# A nanobody against the loops of RluA

The surface this nanobody covers on RluA, a dual-specificity RNA pseudouridine synthase, is made mostly of loops. It offers a small, largely hydrophobic patch, a tryptophan, and several positively charged lysines and arginines.

The target sequence is: MNNPSPPKFVYRPPMEPYLEVLHVDQDILVVNKPSGLLSVPGKAAEHADCVEQRAQEQFPDARIVHRLDLDTSGVFVLAMNREAHRHLGLQFERRKTSKTYVARVSGVPVTEKGRVTLPLRCDWPNRPKQMVCFEHGKAAHTDWQVMEHDLKTAKLRLIPITGRSHQLRVHLLAIGHPILGDRFYAQGDALTASDRLLLHAQTLTLHHPSNGERVTFTVPCPF

The starting nanobody is: QVQLVESGGGLVQAGGSLRLSCAASGSIDSIYPMGWYRQAPGKQRDFLAVIDNDGDTEYADSVKGRFTISRDNAKNTAYLQMNSLKVEDTAVYYCAAILRFNPDDLYWGQGTQVTVSS

Modelled complex:
């Protein structure tokens, strides 16, 4: 007897603001991605609405160089021309960008900061979920620090050194502190504590494609 | 968009071998990872093997040791070498791919039939 399939995902991305532009020049476009909006088009026709599409409606040459998870909010950069696309793509590939995230998690870590270096891979039978796997996982590294906490939850600053799929979500789960509202990895009170994933890409530092200047873009955490 | 075209299926006797190919086409940056699934009549589509961009592989237990996945990144092509085939390997074999920036969706080819006779 097979377990029943979960209900199909209902995609209802926020419509206001439609596209929150933080910065635009000849080489880069920086936006604030809302939670619940895809970075790129999904497979289904009803999943066409995404950051890339919304950006291209106003900026036809905008192209994706990285992604955030569907439910993650925050700083998101697009390339505005082919040479910028190549330049930024190499920066993400070679880990020349610096990023900070903010999450609110279930429970309060017993230390003020820590490091998670657990290797990650896709859980192929249960994709798109990811998992810790010492035998076949790829190296992954997240530094974290408590910013504040209450009796039952903590707000953490997160610095991903690597960029594996769902890395922050799986690493925080692995240390016993799932992110609130995480539809894949949280359960019980942690899942129901929020109607969105409480994960936000707060800062992104990169080298500007035209002049090599190190620039930082910030979106304050909305939770 | 992305298209996946499988080839190399056919009829083979038990104990024999086949090599399947999956050519990916599209102008997008990368198709990573690539994998193979199969579906026998009346059954669900089962995972067989996957290979990522770095060449790391994983196999379903049912085919481990008999099947080998490989890829040629320059050609955007994945291969499945199937040895020691059994009648129960009879199925439609599907190539699958994940786009670099859209890891939540799985793209499929149209499938190629493999029939193993006793």
């Amino acid at each position: 007897m097979n377990n029943p399939s979960p209900p199909k995902f209902v995609y209802r991305p926020p419509m206001e603001p439609y596209l929150e532009v933080l910065h635009v020049d000849q080489d880069i476009l920086v936006v604030n991605k809302p939670s619940g909006l895809l970075s790129v088009p999904g497979k289904a026709a009803e999943h066409a609405d995404c950051v890339e599409q919304r950006a291209q409606e106003q900026f036809p040459d905008a192209r994706i160089v990285h992604r955030l998870d569907l439910d993650t909010s925050g700083v998101f950069v697009l390339a505005m021309n082919r040479e910028a696309h190549r330049h930024l793509g190499l920066q993400f590939e070679r880990r020349k960008t610096s990023k900070t995230y903010v999450a609110r998690v279930s429970g309060v870590p017993v230390t003020e900061k820590g490091r998670v270096t657990l290797p990650l891979r896709c859980d192929w039978p249960n994709r798109p979920k990811q998992m810790v796997c010492f035998e076949h996982g790829k190296a992954a590294h997240t530094d974290w620090q408590v910013m504040e906490h209450d009796l039952k939850t903590a707000k953490l600053r997160l610095i991903p050194i690597t960029g594996r799929s769902h890395q922050l979500r799986v690493h925080l789960l692995a240390i016993g502190h799932p992110i609130l509202g995480d539809r894949f990895y949280a359960q019980g009170d942690a899942l129901t504590a929020s109607d969105r994933l409480l994960l936000h890409a707060q800062t992104l530092t990169l080298h500007h494609p035209s002049n090599g200047e190190r620039v930082t873009f910030t979106v304050p955490c909305p939770f | 968009q992305v298209q996946l075209v499988e080839s190399g299926g056919g009829l083979v006797q038990a104990g024999g071998s086949l090599r399947l190919s999956c050519a990916a086409s599209g102008s997008i940056d990368s198709i990573y990872p690539m994998g193979w699934y199969r579906q026998a009549p009346g059954k669900q589509r089962d995972f067989l093997a996957v290979i990522d961009n770095d060449g790391d592989t994983e196999y379903a237990d049912s085919v481990k040791g008999r099947f080998t996945i490989s890829r040629d990144n320059a050609k955007n092509t994945a291969y499945l070498q199937m040895n020691s085939l059994k009648v129960e390997d009879t199925a439609v074999y599907y190539c699958a791919a994940i786009l670099r920036f859209n890891p939540d969706d799985l793209y499929w080819g149209q499938g190629t039939q493999v029939t193993v006779s006793s």

Numbering is sequential along each chain and follows no antibody scheme. All structures and binding effects here come from computation, not from measurement.

The binder's CDR3 lies across target V40 to K43, I64 to R67, R127 and P128. Its CDR2 faces target K138 and R121, and several binder residues gather around target W124. Each step mutates the parent sequence, meaning the best binder so far.

## The CDR3 loop

Step 1, F101L, replaces a ring that rests against target V40, I64, V65 and H66. Set against the parent sequence, its predicted binding is worse. The variant has no reliable pose, but leucine may cover this patch less fully than phenylalanine.

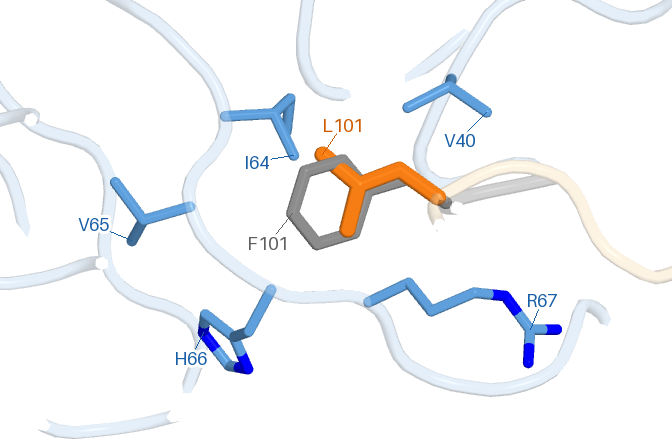
F101L beside target V40, I64, V65, H66 and R67, with the old side chain gray, the new one orange and target residues blue. Only one of the repeated predictions is pictured each time, with dashes for its possible hydrogen bonds; only those that persist from model to model count as bonds in the text.

Step 2, N102L, changes an asparagine that touches target V40 and hydrogen-bonds to the backbone of target P41. Taken alone, it is expected to bind less tightly than the parent sequence. Its contacts are uncertain, though leucine's side chain cannot make that hydrogen bond.

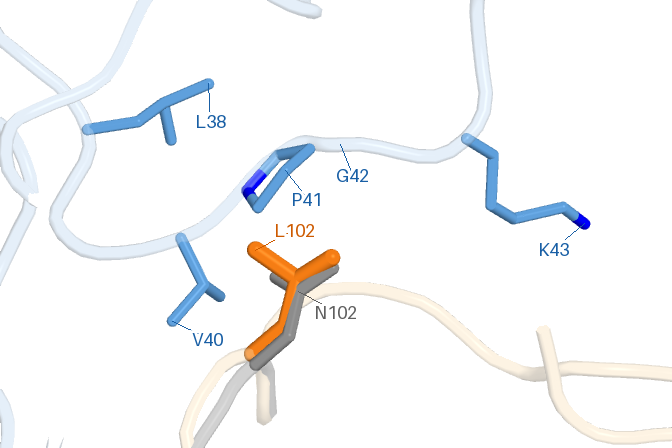
N102L near target L38, V40, P41, G42 and K43.

Step 3 is D105P/L106V. Both original residues hydrogen-bond with target K43, while D105 also touches target G42 and L106 touches target R127. When you put the pair into the binder, predicted affinity falls sharply. No dependable pose emerges. Proline might distort the loop, but either mutation could be responsible.

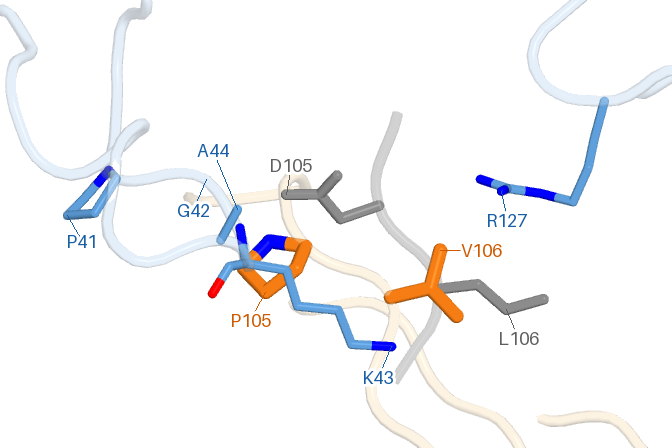
D105P/L106V laid onto the earlier design's pose, with target P41, G42, K43, A44 and R127.

Step 4, I98T/N102R, alters an isoleucine lying against target W124 and the asparagine beside target V40 and P41. It is predicted to reduce affinity greatly. The arrangement is unresolved, although arginine could be unwelcome near target K43.

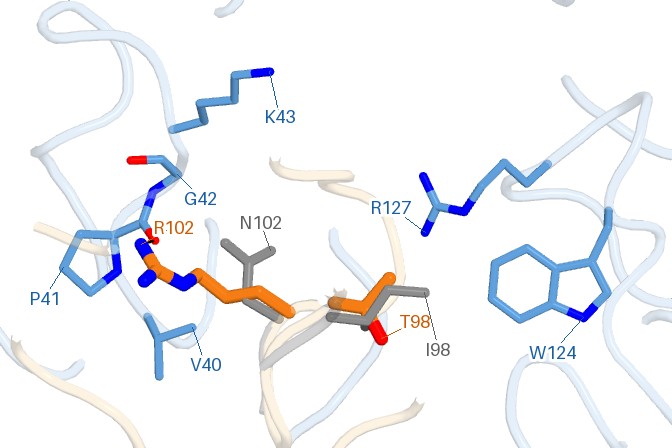
I98T/N102R with target V40, P41, G42, K43, W124 and R127.

Step 5, N102Y/D105L, swaps the side chains that hydrogen-bond to the target backbone at P41 and K43. This binder underperforms the parent sequence in modelled binding. Losing those bonds is a plausible cause, with no trustworthy pose to confirm it.

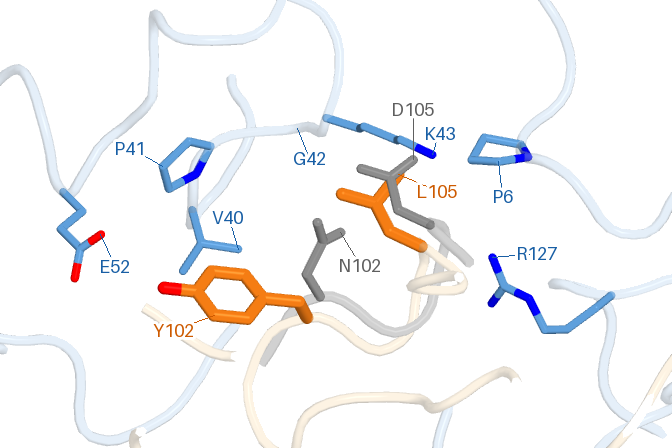
N102Y/D105L with target P6, V40, P41, G42, K43, E52 and R127.

Step 6, D104I/L106H, changes an aspartate touching target P128 and the leucine that meets target K43 and R127. Its computed binding is judged worse than that of the parent sequence. The variant cannot be placed with confidence, so the cause stays open.

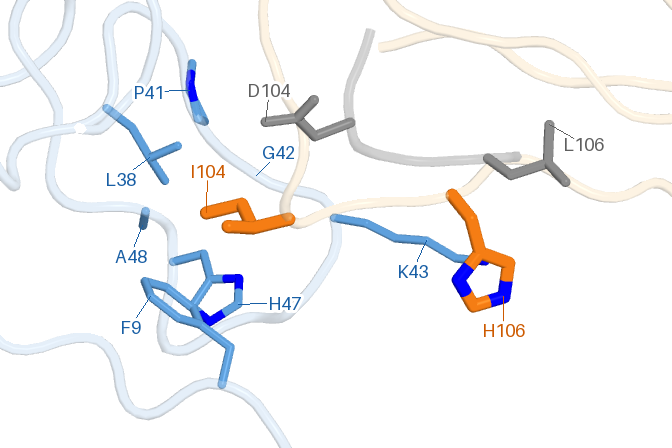
D104I/L106H laid onto the earlier design's pose, with target F9, L38, P41, G42, K43, H47 and A48.

Step 7, F101Y/Y107R, alters the ring on the hydrophobic patch and a tyrosine against target K43. The prediction is that it binds less tightly. Its geometry is unclear, but the added hydroxyl may suit the patch poorly, or the arginine may repel the lysine.

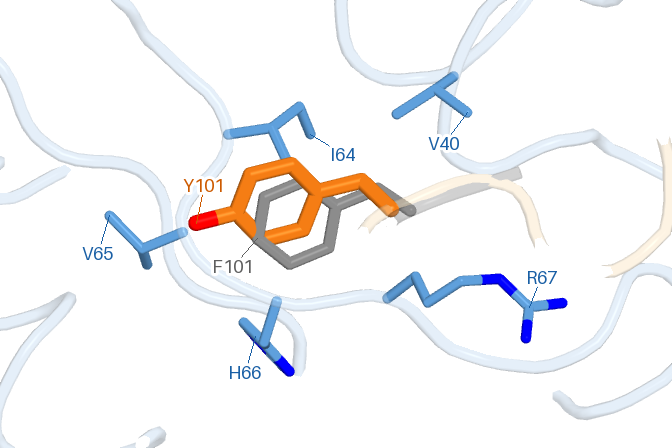
F101Y with target V40, I64, V65, H66 and R67.

## CDR2 and its basic partners

Step 8, D54Y/D56L, replaces two aspartates that form salt bridges with target K138. With these mutations in place, predicted affinity drops steeply, and the starting nanobody remains the parent sequence. There is no firm pose, but removing negative charge beside the lysine is a likely cost.

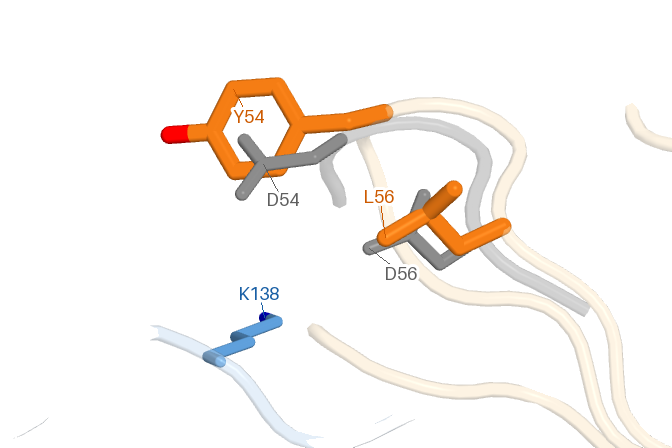
D54Y/D56L with target K138.

Step 9, E58Y, replaces a glutamate that forms a salt bridge with target R121. Compared with the parent sequence, it is predicted to enhance affinity. The tyrosine hydrogen-bonds to target R121 and lies against target R121, W124 and H136. It probably gains by keeping a polar link while adding a broad packing surface. E58Y is carried forward.

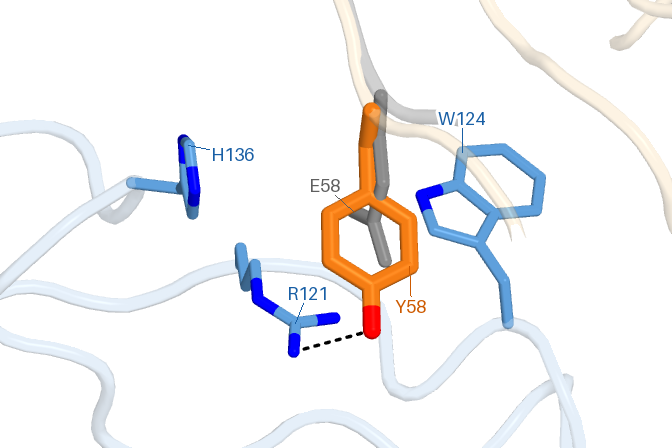
E58Y with target R121, W124 and H136.

## CDR1 and the edge of CDR3

Step 10 is P33S/R100K. The proline sits against target W124, while the arginine only grazes target V65, R67, G89, F92 and E93. The binder carrying both outperforms the parent sequence in predicted binding. S33 now just brushes target W124, and K100 has only faint contact with target R67 and E93. These contacts do not explain the gain, and neither mutation can take the credit alone. Both join E58Y in the parent sequence.

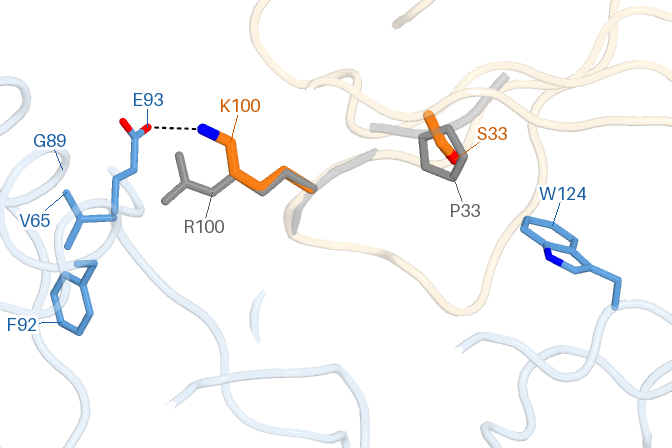
P33S/R100K with target V65, G89, F92, E93 and W124.

## Target K138 and the hydrophobic contacts

Step 11, D52N, changes another aspartate salt-bridged to target K138. Weighed against the new parent sequence, its predicted binding is worse. The asparagine hardly reaches the lysine. Since the two side chains are similar in shape, charge is probably what matters.

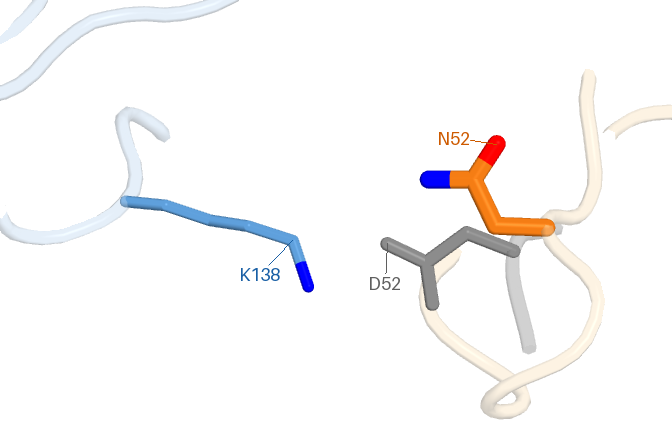
D52N with target K138.

Step 12, F101E, returns to the ring on target V40, I64, V65 and H66. On its own, this mutation is expected to make binding far weaker. The glutamate only skims target V40 and R67. As with leucine, the aromatic surface is gone, and putting a charge on a greasy patch probably adds a penalty.

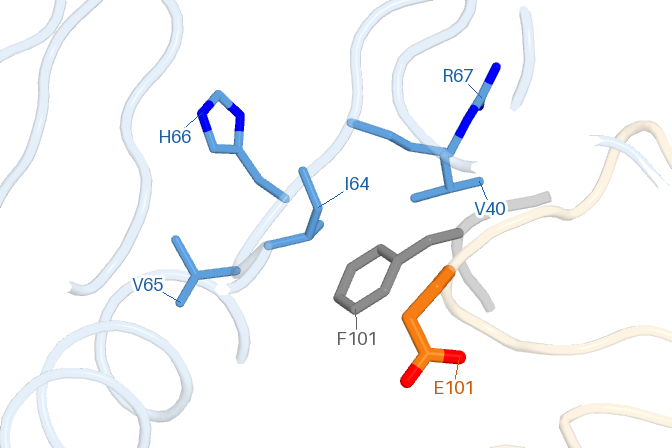
F101E with target V40, I64, V65, H66 and R67.

Step 13, V50L/I98L, reshapes two side chains that press on target W124. When you introduce both, computed affinity falls a long way. L50 still meets the tryptophan, L98 makes only glancing contact with target W124 and R127, and binder Y58 loses its hydrogen bond to target R121. The new shapes may disturb neighbouring packing, though their effects cannot be separated here.

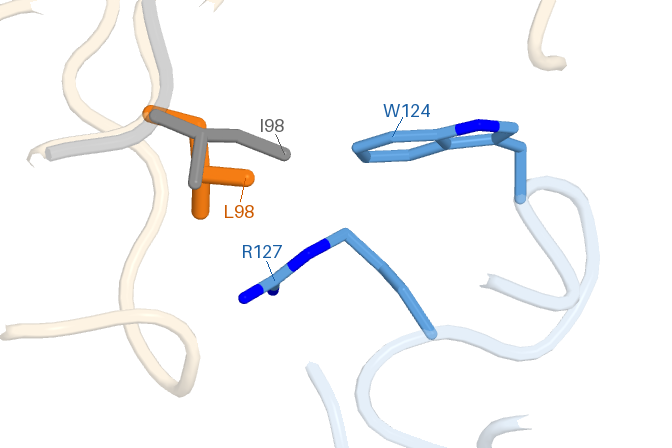
I98L with target W124 and R127.

Step 14, D54R, reverses the charge of an aspartate paired with target K138. It is predicted to reduce affinity severely. The arginine finds no lasting target contact, which is consistent with attraction turning into repulsion.

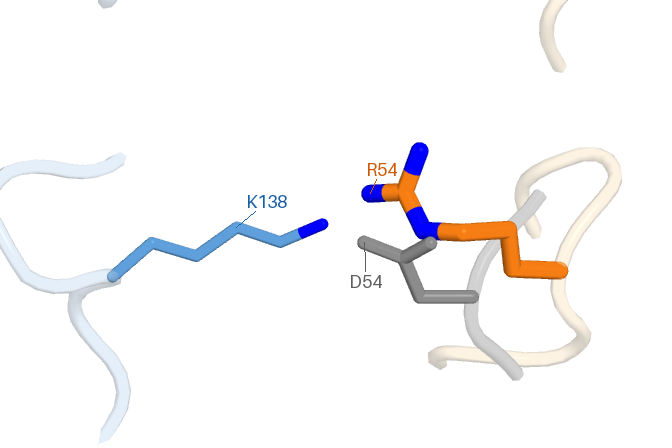
D54R with target K138.

## Along CDR3 and out to CDR1

Step 15 is I98T/D104N. In the parent sequence, I98 leans on target W124, while D104 touches target P128 and makes a backbone hydrogen bond to target R127. This binder roughly matches the parent sequence in modelled binding and is not adopted. N104 keeps both contacts, which suggests they need no charge. T98 leaves the tryptophan and only brushes target R127.

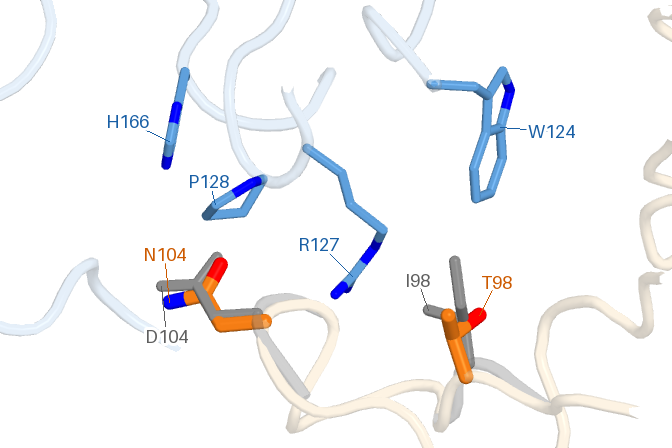
I98T/D104N with target W124, R127, P128 and H166.

Step 16, N102F, replaces the asparagine that touches target V40 and bonds to the backbone of target P41. Its computed binding is judged far worse. The ring lies against both residues but makes no hydrogen bond, and binder Y107 loses contact with target K43. A small polar side chain seems to fit best here, in line with every other replacement tried at this position.

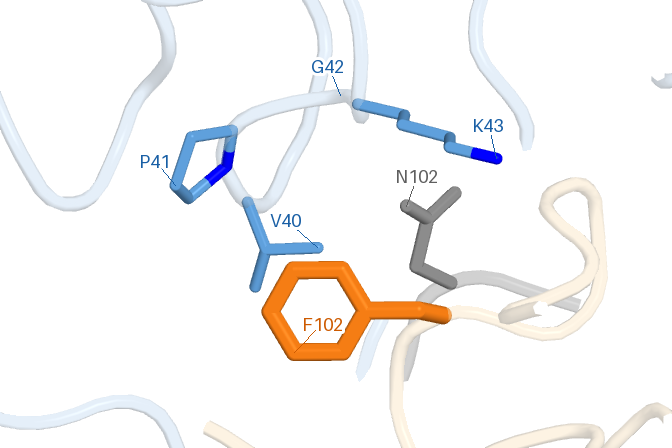
N102F with target V40, P41, G42 and K43.

Step 17, I28T/I98T, changes a CDR1 residue with no stable target contact and the isoleucine on target W124. The variant is expected to bind about as tightly as the parent sequence, which stays unchanged. T28 still has no consistent partner, and T98 again only grazes target R127. The isoleucine's contact with the tryptophan thus looks dispensable, hinting that N102R drove the loss in step 4.

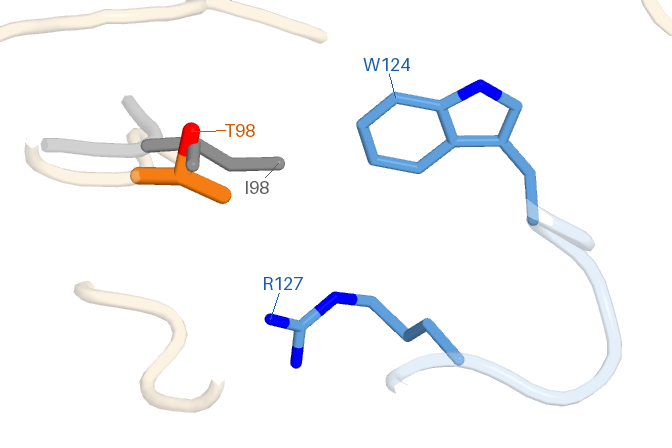
I98T with target W124 and R127.

## The whole interface

The best design carries P33S/E58Y/R100K. Its predicted binding is far better than that of the starting nanobody, and its interface is modelled with moderate confidence.

Its sequence is: QVQLVESGGGLVQAGGSLRLSCAASGSIDSIYSMGWYRQAPGKQRDFLAVIDNDGDTYYADSVKGRFTISRDNAKNTAYLQMNSLKVEDTAVYYCAAILKFNPDDLYWGQGTQVTVSS

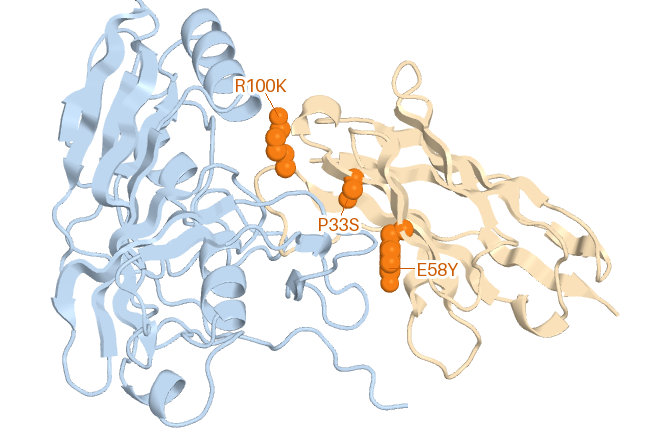
The final complex, with the target pale blue, the binder pale orange and the side chains that differ from the start as orange spheres.

In CDR2, the predictions favor aspartates at binder positions 52, 54 and 56 around target K138, although 56 was never changed alone. They prefer tyrosine at 58, where it can both hydrogen-bond to target R121 and pack against target W124 and H136. Binder F47 and V50 also line that tryptophan, and S33 and K100 are favored as a pair for unclear reasons.

In CDR3, they favor phenylalanine at 101 on the hydrophobic patch and asparagine at 102 against the target backbone. Binder D105, L106 and Y107 appear worth keeping around target K43, though that evidence comes from paired mutations. Threonine at 28 or 98 and asparagine at 104 seem tolerated.

The predictions argue against removing or reversing the negative charge near target K138, putting an aliphatic or acidic residue at binder position 101, placing a greasy or bulky one at 102, and installing leucines at 50 and 98 together.